The target is an HPt domain-containing protein from Gammaproteobacteria.

Target sequence: MEQSVAFNISTIAKMVGSDLVEPMLVSYQENTQAQLTKLITIVATQSVSELHRLAHSMKSSARFIGSDALSEFCFQLEMKTAADPEWHSDYVRQVEELCQRSRDVLEQVTIYLEQQKVSNR

Starting minibinder sequence: GRRDAERRLREAKEAKRRFVRRMRGLGEDDFARDIGRLYQRAVERLRPKLEAEVEREEAERAAA

This is the structural model for those sequences.
């Protein structure tokens, strides 16, 4: 019963109106995919400050689509990078987890959007 | 029809402006900035979506 909701149509619709739910989800996908690509560079350059900024931004977009679990993970990473500004190997693990959680959300958004194409036929 | 699609687009643009203003009024400037960008891109996608809807309606009327 307590399976996490990866995103929440009702939350999005309250903020943007029903006409924009699907366009907003597409915008979320594009933005998040670009952020996942940037995480590769962040790991390579070992930049805690850039990881902090990205976690903050990803927290915002996850909160917006109603993905509380992802938003909470991003918040914790944001706090950790603020408190511990030198790169160490645990940050690699944290980035890997962030990527996996984000890909899971993106997959569910893709499934939803594909279902809407069938319904709009 | 076309008038309805134009109204919905205007309302979406206004809703975006109200959203950004409201979030800034609550002290959520970072959230407003980040989500405002996503919102703006979504509004840009709405126009061709509504235009396609109008074209389908016109084609159905012409076929009746």
């Amino acid at each position: 019963m307590e399976q996490s909701v990866a995103f929440n149509i009702s939350t999005i619709a309250k903020m943007v109106g029903s006409d924009l739910v699907e366009p907003m989800l597409v915008s979320y996908q594009e933005n998040t995919q670009a952020q996942l690509t940037k995480l590769i560079t962040i790991v390579a350059t070992q930049s805690v400050s850039e990881l902090h900024r990205l976690a903050h931004s990803m927290k915002s977009s996850a909160r917006f689509i109603g993905s509380d679990a992802l938003s909470e993970f991003c918040f914790q990473l944001e706090m950790k990078t603020a408190a511990d500004p030198e790169w160490h190997s645990d940050y690699v693990r944290q980035v890997e987890e962030l990527c996996q959680r984000s890909r899971d959300v993106l997959e569910q958004v893709t499934i939803y959007l594909e279902q809407q194409k069938v319904s709009n036929r | 029809g076309r008038r309805d699609a134009e109204r919905r687009l205007r309302e979406a643009k206004e809703a975006k402006r109200r959203f950004v203003r409201r979030m800034r009024g609550l002290g959520e400037d970072d959230f407003a900035r980040d989500i405002g960008r996503l919102y703006q891109r979504a509004v840009e996608r709405l126009r061709p979506k509504l235009e396609a809807e109008v074209e389908r309606e016109e084609a159905e009327r012409a076929a009746a």

Every structure and every effect on binding described here is predicted by computation, and none is measured.

Problem. The binder's A42, on its second helix, rests against target P23 and M24 and makes a backbone hydrogen bond to S27. Say we mutate A to F at position 42. Gain, loss, or no real change in predicted binding?

Solution. A large loss. The mutant cannot be placed reliably on the target, probably because a phenyl ring is too big for the space a methyl group fills. The starting design remains the running best.

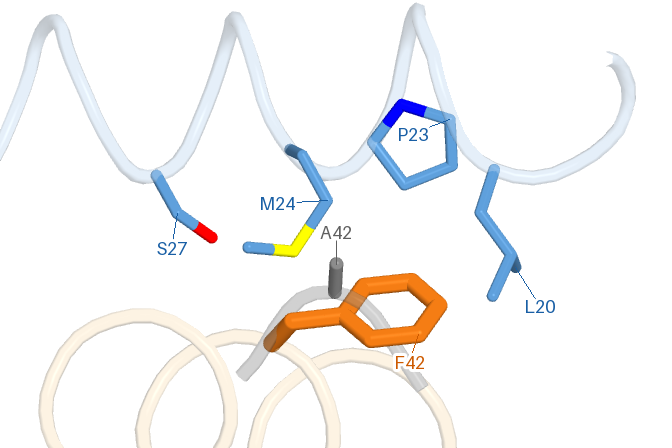
A to F at position 42, with the old side chain gray, the new one orange, and target L20, P23, M24 and S27 blue. Only one of the repeated predictions is pictured each time, with dashes for its possible hydrogen bonds; some don't hold up in repeat predictions, and the text doesn't count them.

Problem. A turn along the same helix, binder L46 lies against target D19 and L20. Rate L to P at position 46: helps, hurts, or neutral?

Solution. It is predicted to hurt, and no dependable binding arrangement emerges. Proline lacks leucine's reach and tends to disrupt helices, and either could contribute.

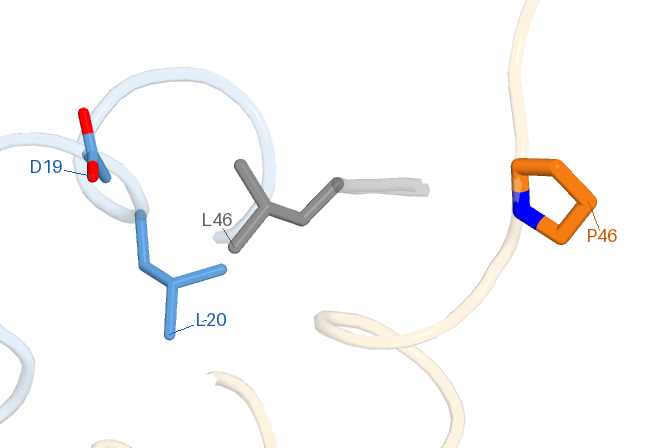
L to P at position 46, laid onto the earlier design's pose, with target D19 and L20.

Problem. Return to binder A42, beside target P23, M24 and S27. Relative to the running best, is the mutant with A to S at position 42 predicted to bind more tightly or more loosely?

Solution. Neither; modelled affinity is about the same, and alanine stays. Serine still touches P23 and M24, and hydrogen bonds to S27 and the M24 backbone. Binder R45 gains a bond to S27 while L38 loses one. Serine is apparently small enough to fit.

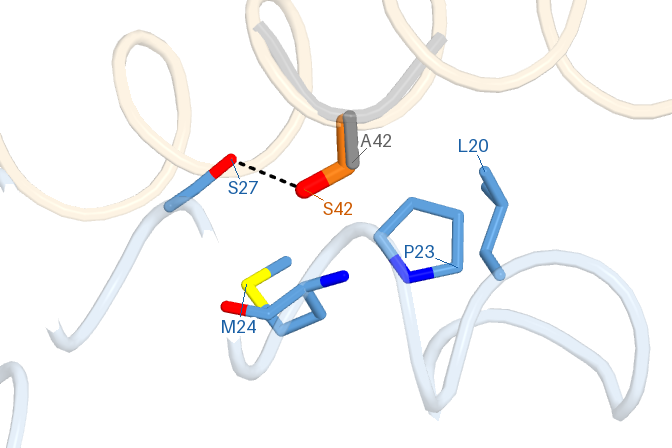
A to S at position 42, with target L20, P23, M24 and S27.

Problem. Binder L46 contacts target D19 and L20. Does L to I at position 46 make this a better binder?

Solution. No, a worse one is predicted, with its placement uncertain. Isoleucine matches leucine in size but branches closer to the backbone, so shape or helix preference probably matters here.

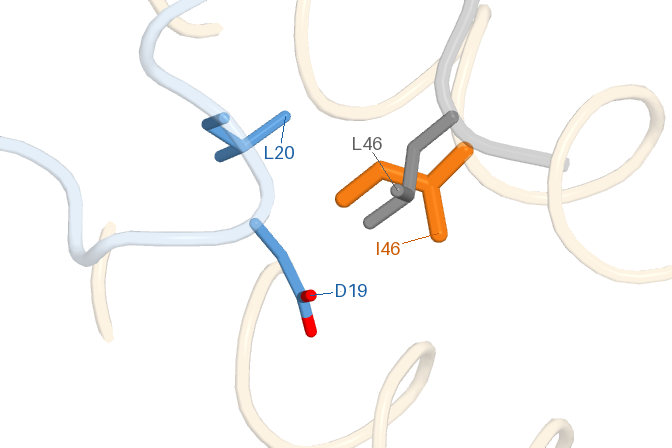
L to I at position 46, overlaid on the earlier design's pose, with target D19 and L20.

Problem. Take the same leucine, against target D19 and L20. In which direction does L to V at position 46 shift affinity?

Solution. Downward; affinity likely drops. There is no trustworthy complex to inspect, but valine branches early like isoleucine and is shorter, which again suggests a need for leucine's shape.

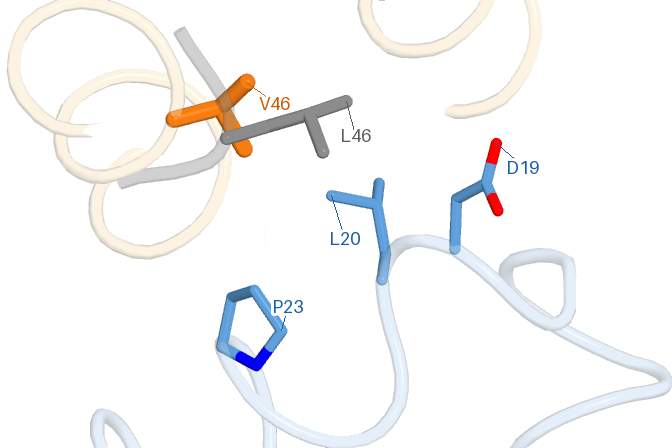
L to V at position 46, with target D19, L20 and P23.

Problem. Binder L38, on the second helix, nestles against target M24, S27 and N31, with a backbone hydrogen bond to S27. Say we introduce L to N at position 38. Gain, loss, or no real change?

Solution. A large predicted loss, leaving no convincing fit to the target. A short polar amide is presumably a poor substitute for leucine against the nonpolar M24.

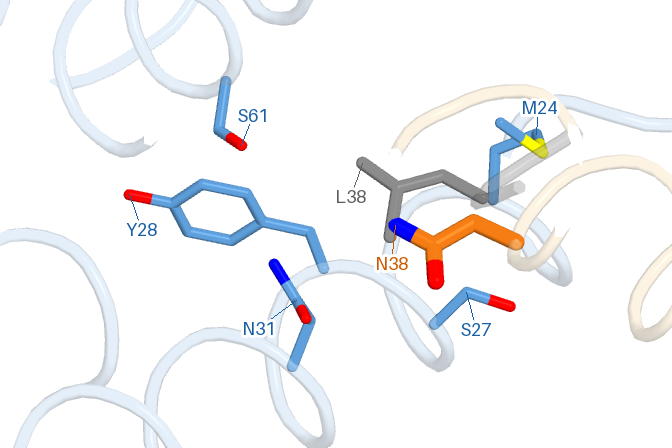
L to N at position 38, with target M24, S27, Y28, N31 and S61.

Problem. Farther along that helix, binder K49 only grazes target D19, E22 and P23. Rate K to E at position 49: helps, hurts, or neutral?

Solution. It hurts predicted binding. The glutamate brushes only P23, although binder D34 picks up contact with target S60. Placing a negative charge near the acidic D19 and E22 plausibly turns attraction into repulsion, which needs no close contact.

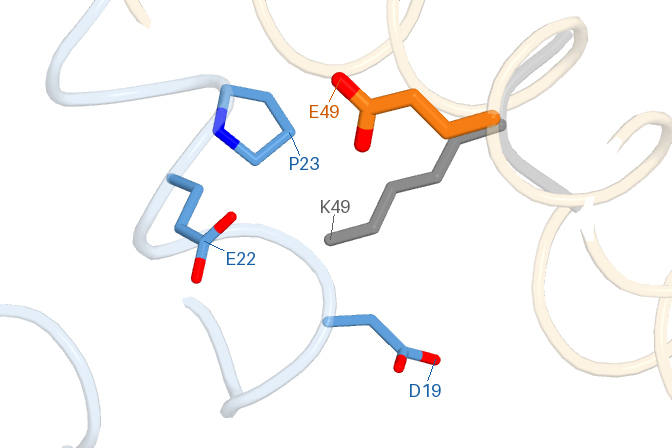
K to E at position 49, with target D19, E22 and P23.

Problem. In the binder's loop, E28 forms a salt bridge with target R63. Relative to the running best, should we expect E to F at position 28 to give a tighter or a looser binder?

Solution. Looser, by prediction. Phenylalanine finds no lasting partner, binder D30 lets go of target H56, and binder F31 loses R63. The salt bridge may help hold this end of the design in place.

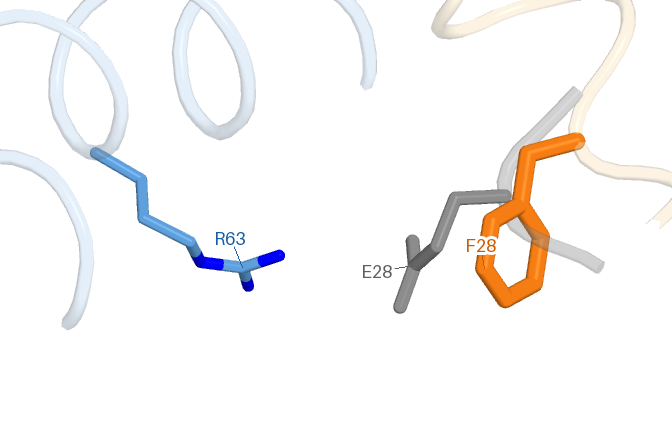
E to F at position 28, with target R63.

Problem. Consider binder L46 again, touching target D19 and L20. Does L to K at position 46 make this a better binder?

Solution. No, it is predicted to be far worse, and its docking is unresolved. Lysine could in principle pair with D19, but nonpolar cover for L20 seems to count for more.

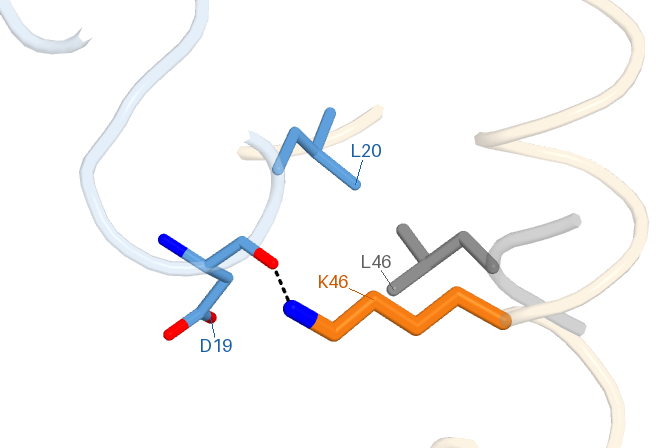
L to K at position 46, with target D19 and L20.

Problem. Early in the second helix, binder F31 sits against target S60, R63 and F64. Predict the direction in which F to Y at position 31 shifts affinity.

Solution. Upward; predicted affinity rises sharply, and this mutant becomes the running best. Tyrosine keeps the same partners, binder D34 gains contact with S60, and binder Y39 loses its hydrogen bond to the target M15 backbone. The hydroxyl may suit the partly polar surroundings, but the contacts do not explain so large a gain.

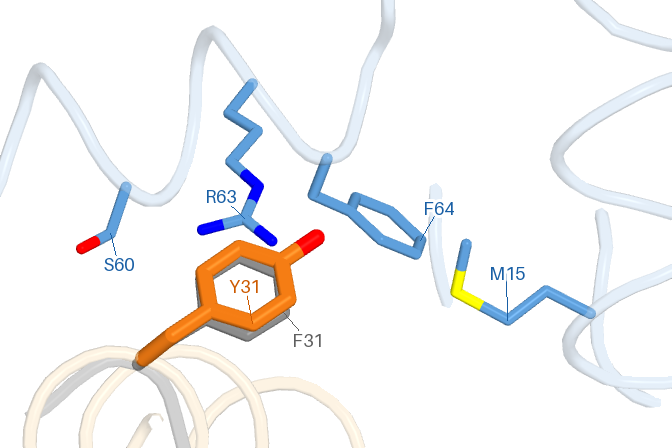
F to Y at position 31, with target M15, S60, R63 and F64.

Problem. On the second helix, binder R45 lies across target P23 and V26 and forms a salt bridge with E30. Say we add R to L at position 45. Gain, loss, or no real change?

Solution. A predicted gain, carried forward with Y31. Leucine retains P23 and V26 without the salt bridge, and binder D34 now reaches target S57. A compact, helix-friendly hydrocarbon probably suits this nonpolar patch better than a flexible charged chain.

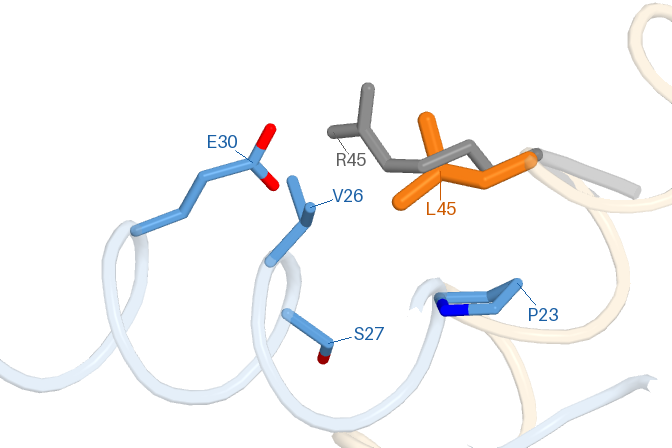
R to L at position 45, with target P23, V26, S27 and E30.

Problem. Binder D34, a turn beyond Y31, touches target S57 and S60. Rate D to E at position 34: helps, hurts, or neutral?

Solution. Neutral in the prediction, so aspartate stays. Glutamate touches both serines and hydrogen bonds to S57, while binder F19 meets target F64. The new bond may merely replace one to water.

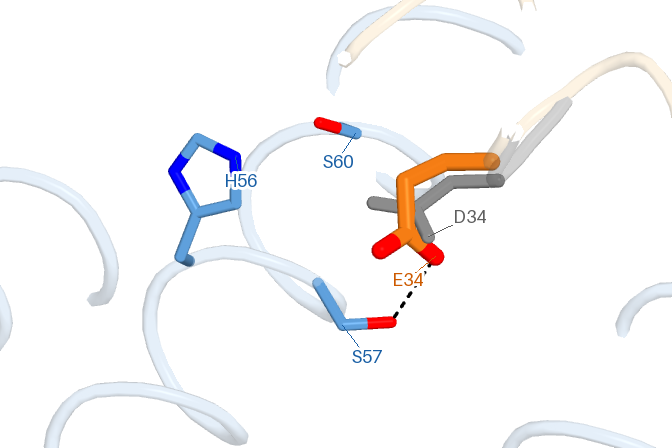
D to E at position 34, with target H56, S57 and S60.

Problem. In the running best, loop residue E28 only skims target R63. Is the mutant with E to W at position 28 expected to bind more tightly or more loosely?

Solution. Neither; computed affinity is about level, and the mutation is dropped. Tryptophan makes no persistent target contact, while binder F19, D34 and I35 adjust theirs. Unlike the earlier phenylalanine, it replaces a glutamate that is hardly engaged, perhaps leaving little to lose.

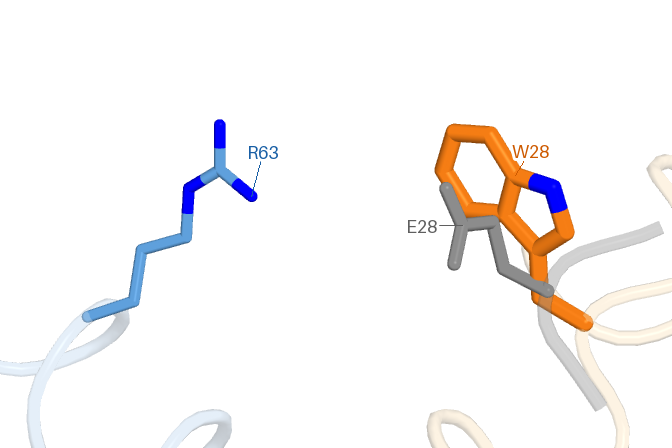
E to W at position 28, with target R63.

Problem. Binder Y39, on the second helix, presses against target V16, L20 and M24. Does Y to L at position 39 make this a better binder?

Solution. Yes, it is predicted to, and L39 joins Y31 and L45 in the running best. Leucine keeps V16 and M24 but gives up L20. On the binder's first helix, A15 and F19 now reach target V16, and F19 also meets F64. The smaller side chain may let that helix settle closer.

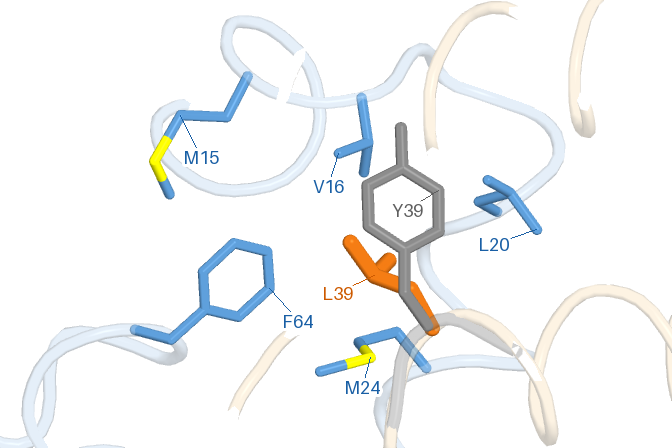
Y to L at position 39, with target M15, V16, L20, M24 and F64.

Problem. Binder A42 still fits against target P23 and M24. Predict the direction in which A to K at position 42 shifts affinity.

Solution. Downward; predicted affinity falls steeply. Lysine forms a salt bridge with target D19 and touches L20, but the binder now sits differently on the target. As with phenylalanine, the original arrangement probably has no room for it.

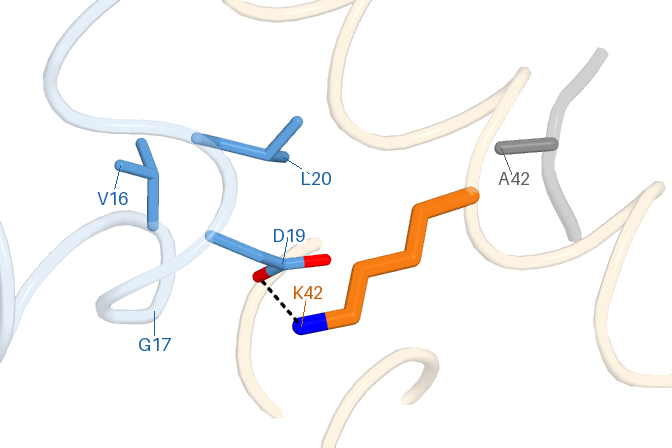
A to K at position 42, with the old binder laid onto the new pose beside target V16, G17, D19 and L20.

Problem. Binder D34 now touches target S60 and hydrogen bonds to it. Say we mutate D to H at position 34. Gain, loss, or no real change?

Solution. No real change is predicted, and the running best stands. Histidine contacts target S57 and S60 without the hydrogen bond. These serines seem to accept a range of polar neighbours.

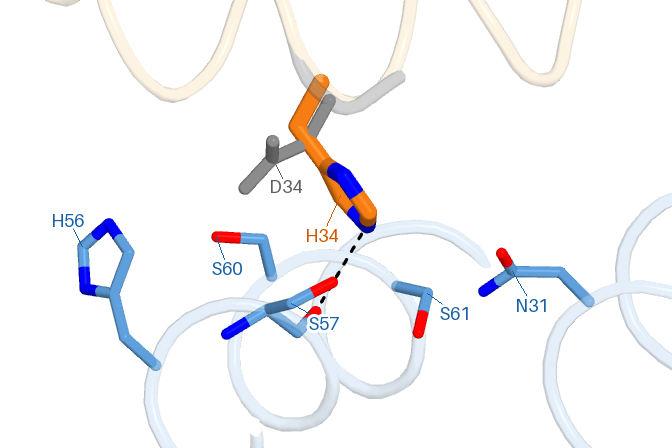
D to H at position 34, with target N31, H56, S57, S60 and S61.

Problem. On the second helix, binder R41 leans on target S27 and makes a salt bridge with E30. Rate R to Y at position 41: helps, hurts, or neutral?

Solution. Neutral for modelled binding, so arginine stays. Tyrosine touches both residues and hydrogen bonds to E30, and binder L45 gains contact with target P23. One polar interaction apparently substitutes for another.

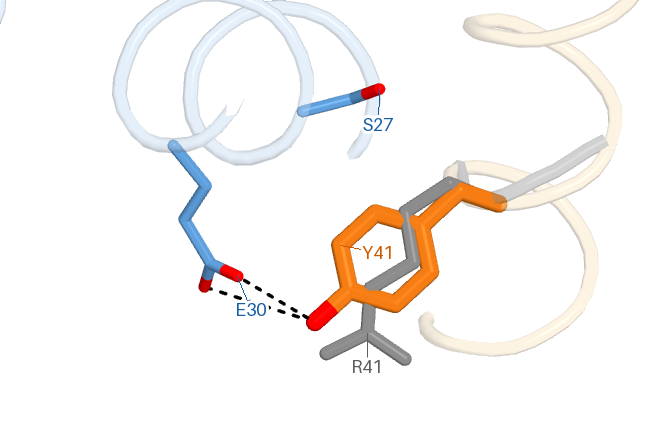
R to Y at position 41, with target S27 and E30.

Problem. Binder R18, on the first helix, has no consistent contact with the target. Relative to the running best, should R to E at position 18 give tighter or looser predicted binding?

Solution. Neither; expected affinity roughly matches, and the mutation is not kept. Glutamate also stays clear of the target, presumably too distant for the reversed charge to matter.

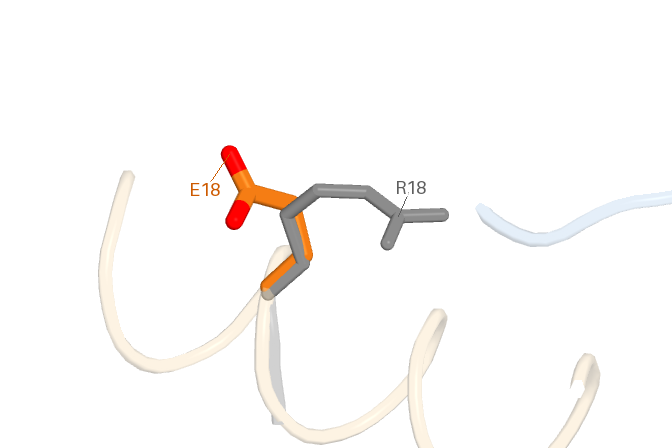
R to E at position 18, with no target residue near enough to draw.

Problem. Binder L39 rests on target V16 and M24. Does L to K at position 39 make this a better binder?

Solution. No, a far worse one is predicted, with no settled position on the target. Burying a charge against valine and methionine likely strips it of water without offering a partner.

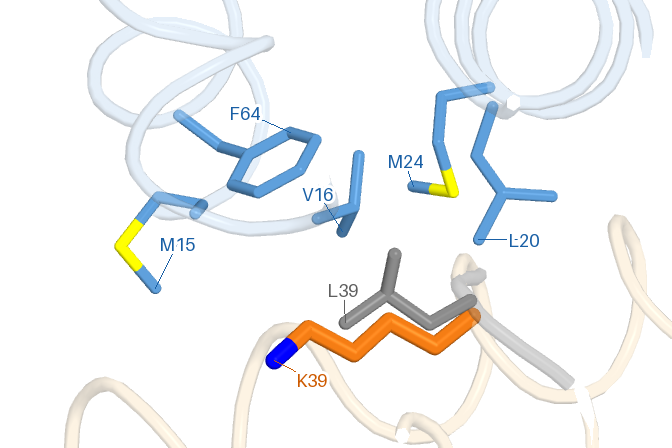
L to K at position 39, with target M15, V16, L20, M24 and F64.

The best design overall combines F to Y at position 31, Y to L at position 39 and R to L at position 45. It is predicted to bind far better than the start, and its interface is modelled with confidence.

Final sequence: GRRDAERRLREAKEAKRRFVRRMRGLGEDDYARDIGRLLQRAVELLRPKLEAEVEREEAERAAA

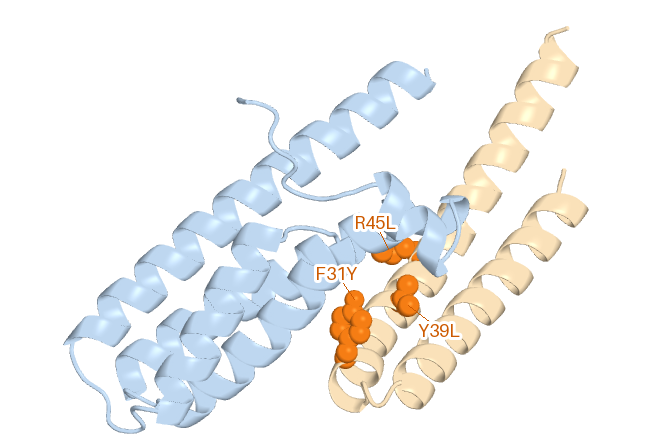
The final complex, with the target pale blue, the binder pale orange, and side chains that differ from the start as orange spheres.

What, then, does this target want? The predictions favor a binder helix that presents leucines at positions 38, 39, 45 and 46 to the nonpolar surface of target V16, L20, P23, M24 and V26. Among those leucines, position 42 needs a small residue such as alanine or serine. Near the start of the helix, they strongly favor tyrosine over phenylalanine at position 31, against target S60, R63 and F64. Binder A12, A15, F19, I35 and V43 add nonpolar contacts and R8 pairs with target D19, though no mutant tests them.

The polar edge is more forgiving: binder position 34 accepts aspartate, glutamate or histidine, and position 41 arginine or tyrosine. Glutamate at position 28 seems worth keeping where it pairs with target R63. The predictions argue against bulk at position 42, asparagine at 38, lysine at 39 or 46, proline or early-branching side chains at 46, and a negative charge at 49 beside the target's D19 and E22.